# Editing a nanobody against a Streptomycetaceae SH3b domain-containing protein

Target, an SH3b domain-containing protein from Streptomycetaceae: MNCNWDPNRGTTGVSIVTTKSIKLRYGPAAGCGFIGLSDMSVPTQLWAVCKYRNPDSGNTWYYVDPDESTWRKGWIYSGNVKVGSGTIPNC

Starting nanobody, numbered sequentially rather than by an antibody scheme: QVQLQESGGGLVEAGGSLRLSCLGSGLVDSINWVGWFRQAPGKEREFVASILTLVGSTNYADSVKGRFTISRDNAKNTVYLQMSSLKPEDTAVYYCAGQIGPGLFVWGQGTQVTVSS

Structure prediction before any mutation:
Amino acid sequence: MNCNWDPNRGTTGVSIVTTKSIKLRYGPAAGCGFIGLSDMSVPTQLWAVCKYRNPDSGNTWYYVDPDESTWRKGWIYSGNVKVGSGTIPNC
Amino acid sequence: QVQLQESGGGLVEAGGSLRLSCLGSGLVDSINWVGWFRQAPGKEREFVASILTLVGSTNYADSVKGRFTISRDNAKNTVYLQMSSLKPEDTAVYYCAGQIGPGLFVWGQGTQVTVSS
Repeated sequence: MNCNWDPNRGTTGVSIVTTKSIKLRYGPAAGCGFIGLSDMSVPTQLWAVCKYRNPDSGNTWYYVDPDESTWRKGWIYSGNVKVGSGTIPNC
Repeated sequence: QVQLQESGGGLVEAGGSLRLSCLGSGLVDSINWVGWFRQAPGKEREFVASILTLVGSTNYADSVKGRFTISRDNAKNTVYLQMSSLKPEDTAVYYCAGQIGPGLFVWGQGTQVTVSS
């Protein structure tokens, strides 16, 4: 699996809010490394960029924009968030 | 297009109460973060309260904690600010804002709240 994947897509207006204390990852799999040293608090609002279903696990991952002033974009497992209304395109 | 409209402002005596409403229209289902701000004459706009509508989490400025309550009615696309124990220093134009993306906000036109002593 690609653990260094940064999709080049525009950020949507769909909210993604953390429900567990977790970090963003460099790729869309549980084996991919975490970005940074500290977990995001609960709740933290993020913005969806695109989604990816990992065919090995069947799990859905979101590529998210945490806010341009604080952190780089990264990956979060769908089980760690609530997702707002709107369409999230496939990566 | 997303539009926000405040209502419920007016003149009230000190110690009284008002409920402000922020009604959303258009593609409002995508707005998760909603906040109230206020601006008194000659002062900068200041944060009052916010709500993350997906999870119900709220935040308040220290100056209003215990007196103001922010809440939502998603079926009506409306966020409320219940103001109690009002003081003359709460006199301001109150604005609601919805976040539509990173650093991108939609603002209402504002509603005047005047608290007389």

All structures and binding outcomes described here were computed, and none was measured.

Step 1. Glutamate was put in place of Gly101, a residue in the binder's CDR3 loop that grazed target Trp47. Predicted affinity fell, and the starting design remained the running best. The variant had no reliably modelled pose. The loop may need glycine's small size or backbone freedom here.

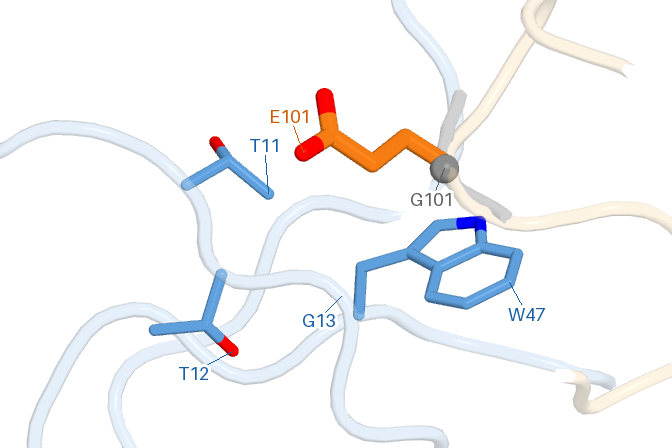
Glutamate in place of Gly101, overlaid on the earlier pose near target Gly13 and Trp47, with the old residue gray, the new one orange and target residues blue. Here and below, any dashes link polar atoms that lie close in one sampled model; the description keeps to bonds found in a majority of the models.

Step 2. The binder received arginine in place of Ser30, in CDR1, which lightly touched target Gly13 and Ser85. The edit was computed to be favorable, and Arg30 entered the running best. Arginine kept both marginal contacts and added an equally faint one with target Gly86, too little to explain the gain.

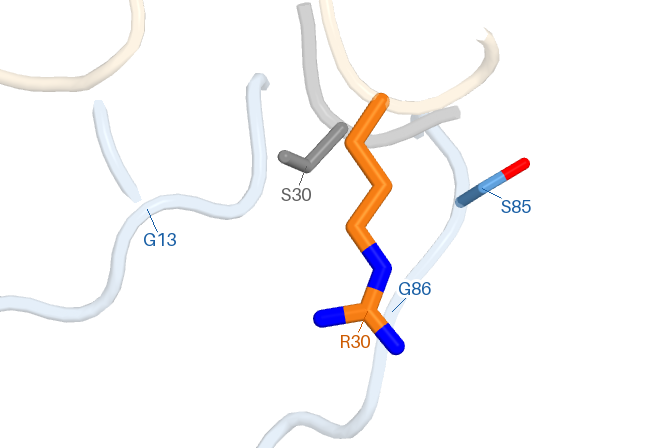
Arginine in place of Ser30, with target Gly13, Ser85 and Gly86.

Step 3. Serine was tried in place of Leu54, in CDR2, which lay against target Lys82, Val83 and Gly84 and formed a backbone hydrogen bond with Lys82. The edit was predicted to weaken binding greatly and was dropped. No dependable pose emerged. Serine probably could not cover the surface that leucine's larger, nonpolar side chain had buried.

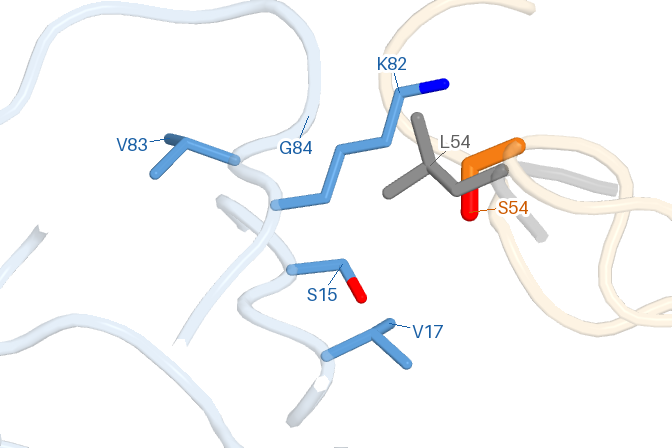
Serine in place of Leu54, overlaid on the earlier pose near target Lys82, Val83 and Gly84.

Step 4. Aspartate went in place of Asn32, a CDR1 residue that rested on target Ser15 and hydrogen-bonded to both Ser15 and Gln45. The variant was far inferior to the running best by the score, and its placement was uncertain. Aspartate matches asparagine in size, so the likely cause was its negative charge or its inability to donate a side-chain hydrogen bond.

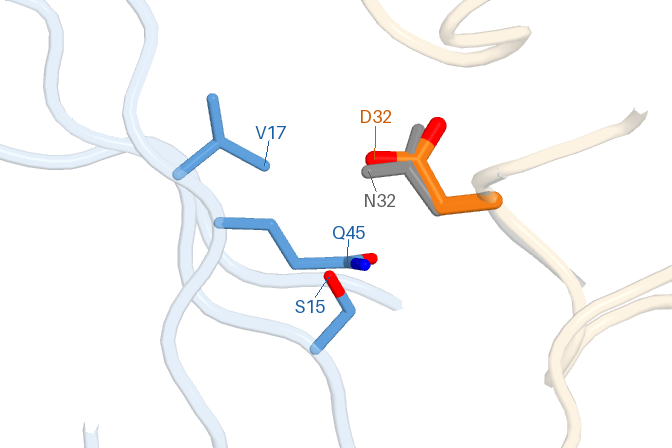
Aspartate in place of Asn32, overlaid on the earlier pose near target Ser15 and Gln45.

Step 5. Threonine was put in place of Leu52, in CDR2, which sat against target Pro43 and Gln45. Predicted affinity fell sharply, so leucine stayed. The new contacts could not be established, but the shorter, more polar threonine may have made a poor partner for the target's nonpolar proline ring.

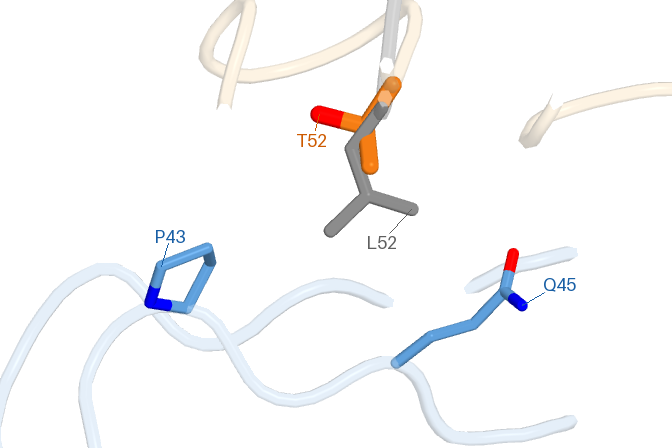
Threonine in place of Leu52, overlaid on the earlier pose near target Pro43 and Gln45.

Step 6. CDR2 received isoleucine in place of Leu54 and glycine in place of Ser57. The leucine had contacted target Lys82 through Gly84, and the serine target Pro43. The pair underperformed the running best in silico by a wide margin and gave no trustworthy pose. Isoleucine's branching near the backbone may have fitted badly, or glycine may have loosened the loop; the effects could not be separated.

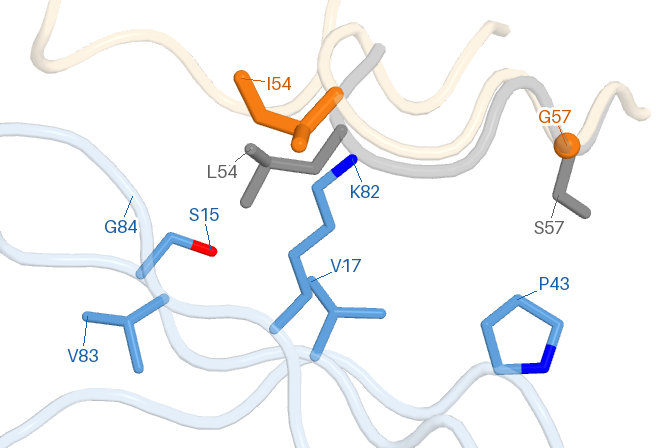
Isoleucine in place of Leu54 and glycine in place of Ser57, overlaid on the earlier pose near target Pro43 and Lys82 through Gly84.

Step 7. Glutamine was tried in place of binder Leu54, which lay along target Lys82, Val83 and Gly84. The edit was computed to be strongly unfavorable and was discarded. The complex could not be modelled with confidence. Since glutamine has ample length, the result suggested that this site also requires leucine's shape or nonpolar character.

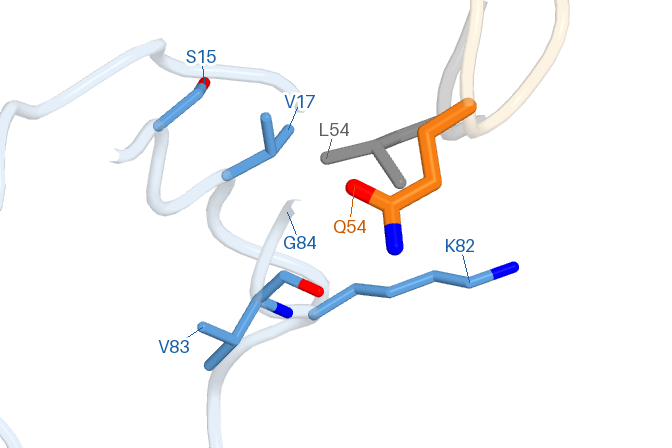
Glutamine in place of Leu54, overlaid on the earlier pose near target Val17 and Lys82 through Gly84.

Step 8. The binder took lysine in place of Leu54, beside target Lys82 through Gly84, and glutamate in place of Pro102, which rested on target Thr11, Trp47 and Asp67. Predicted affinity fell steeply, and neither edit was kept. No reliable pose resulted. Each edit would bring a charge near a like one on the target, Lys82 or Asp67, so either might have caused repulsion.

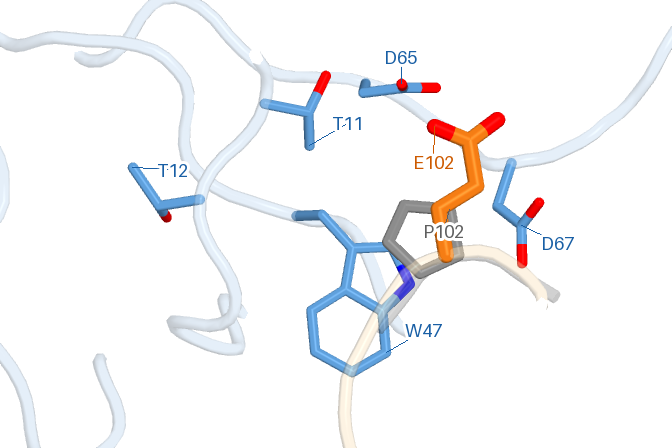
Glutamate in place of Pro102, overlaid on the earlier pose near target Thr11, Trp47 and Asp67.

Step 9. Proline went in place of binder Arg30, which skimmed target Gly13, Ser85 and Gly86, together with phenylalanine in place of binder Leu52, which contacted target Pro43 and Gln45. By the score, the variant was far inferior to the running best, and its contacts were unresolved. Proline may have distorted CDR1, or the aromatic ring may have been too bulky, but neither edit was tested alone.

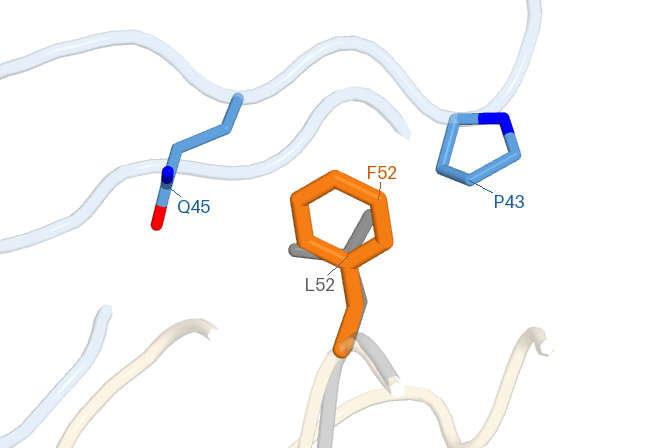
Phenylalanine in place of Leu52, overlaid on the earlier pose near target Pro43 and Gln45.

Step 10. Histidine was put in place of Pro102, the CDR3 residue lying against target Thr11, Trp47 and Asp67. This was predicted to weaken binding, and proline was retained. The variant's pose was uncertain. Proline's compact ring probably both shaped the loop and suited the flat face of the target tryptophan.

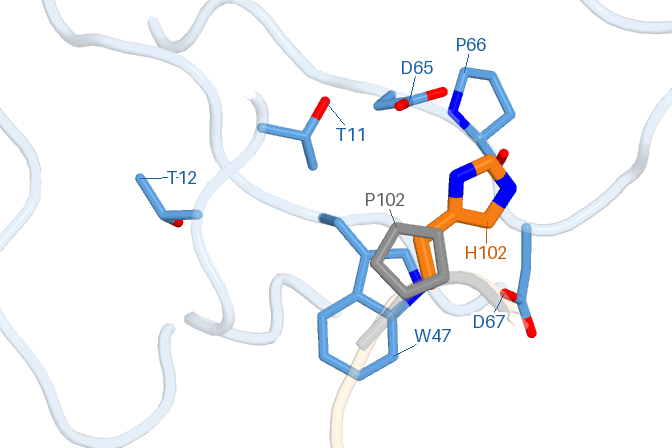
Histidine in place of Pro102, with target Thr11, Trp47 and Asp67.

Step 11. The binder received isoleucine in place of Gly101, which only just reached target Trp47. In silico, the variant greatly underperformed the running best and could not be positioned reliably. As both a charged and a nonpolar replacement had fared poorly, the constraint seemed to be space or backbone geometry.

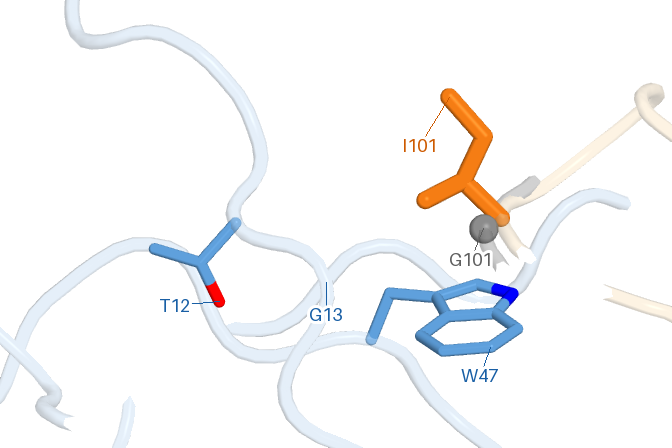
Isoleucine in place of Gly101, with target Thr12, Gly13 and Trp47.

Step 12. Arginine went in place of Trp33 in CDR1, and lysine in place of Gly103 in CDR3. The tryptophan had brushed target Gln45, while the glycine had formed a backbone hydrogen bond with target Asp67. Predicted affinity rose, and both edits joined the running best. Lys103 kept the backbone bond, settled against Asp67 and formed a salt bridge with it, whereas Arg33 still only brushed Gln45. Elsewhere, binder Asn32 gained contact with target Trp47 but lost its hydrogen bonds to Ser15 and Gln45, and binder Leu52 lost its packing against Gln45. The new charge pair was a plausible source of the gain, although neither edit was isolated.

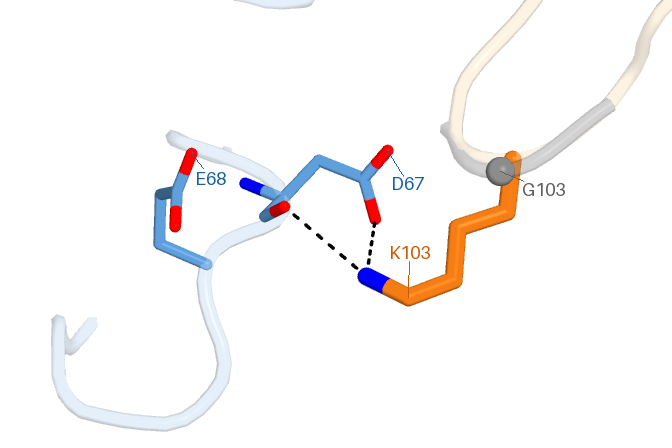
Lysine in place of Gly103, with target Asp67 and Glu68.

Step 13. Aspartate was tried in place of binder Leu52, which now leaned on target Pro43. The edit was computed to be highly unfavorable and was not kept. No clear pose was found. Burying a carboxylate against proline would probably cost hydration with no compensating charge, consistent with the earlier result for polar threonine.

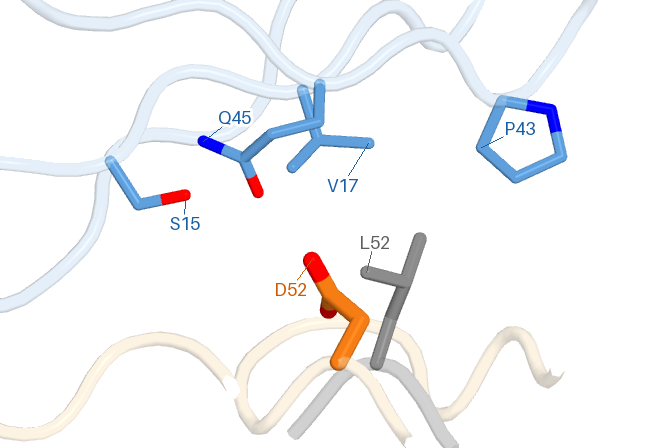
Aspartate in place of Leu52, with target Val17, Pro43 and Gln45.

Step 14. Aspartate was put in place of Val55, a CDR2 residue nestled against target Val17 and Pro43. Predicted affinity fell far below that of the running best, and the bound arrangement was uncertain. Both target residues are nonpolar, so the patch was probably ill suited to a charged group.

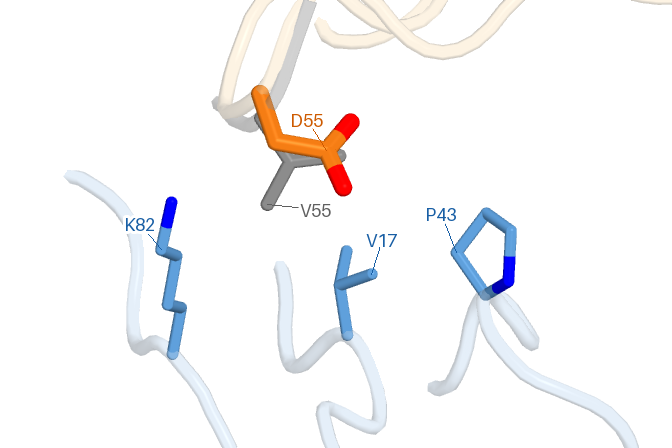
Aspartate in place of Val55, with target Val17, Pro43 and Lys82.

Step 15. The binder received serine in place of Asn32, which by now lay against target Ser15 and Trp47 without its earlier hydrogen bonds. The edit was predicted to strengthen binding greatly, and the variant became the running best. Ser32 hydrogen-bonded to target Gln45, and binder Gln99 regained a hydrogen bond to that same residue. Unlike the aspartate tried earlier, serine is a small, neutral hydrogen-bond donor, which may have let both loops engage Gln45 together.

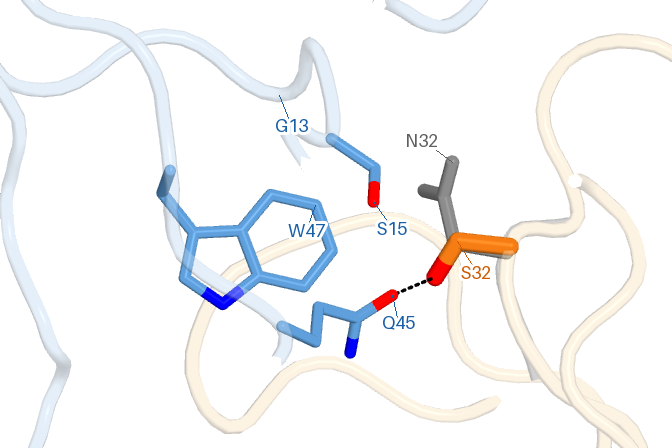
Serine in place of Asn32, with target Ser15, Gln45 and Trp47.

Step 16. Histidine went in place of binder Leu54, and threonine in place of binder Lys103. The leucine had contacted target Val17 and Lys82 through Gly84, and the lysine had paired with target Asp67. The variant was far inferior by the score, and both edits were dropped. It had no dependable pose. Loss of nonpolar packing, of the salt bridge or of both could have been responsible.

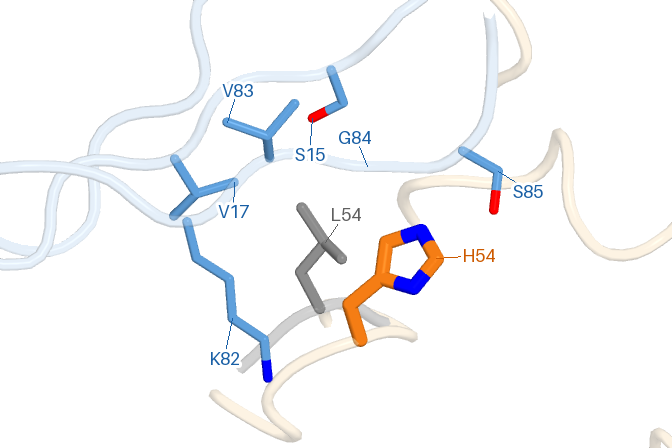
Histidine in place of Leu54, overlaid on the earlier pose near target Val17 and Lys82 through Gly84.

The overall best design came from step 15 and carried arginine in place of Ser30, serine in place of Asn32, arginine in place of Trp33 and lysine in place of Gly103. It far outperformed the starting nanobody in silico, and its interface was modelled with confidence.

Final sequence: QVQLQESGGGLVEAGGSLRLSCLGSGLVDRISRVGWFRQAPGKEREFVASILTLVGSTNYADSVKGRFTISRDNAKNTVYLQMSSLKPEDTAVYYCAGQIGPKLFVWGQGTQVTVSS

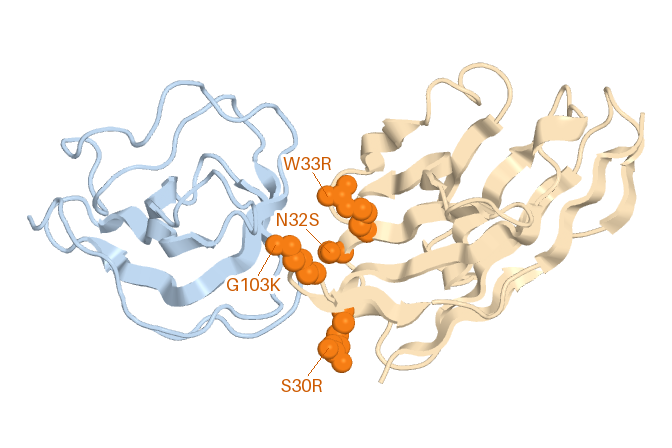
The final complex, with the target pale blue, the binder pale orange and the side chains that differ from the start as orange spheres.

Overall, the predictions favored a binder with aliphatic side chains in CDR2: Leu52 against target Pro43 and Gln45, Leu54 against target Val17 and Lys82 through Gly84, and Val55 against target Val17 and Pro43, with binder Ser57 also touching Pro43. They favored neutral hydrogen-bonding partners for target Gln45, supplied by a small Ser32 and by Gln99. In CDR3, Gln99 and Pro102 covered target Trp47, and the positive Lys103 paired with target Asp67, although its benefit was seen only together with Arg33. Arginine was also preferred to serine at binder position 30, on the rim of the interface. The predictions argued against polar or charged replacements for the CDR2 leucines and valine, aspartate at position 32, and larger residues in place of Gly101 or Pro102.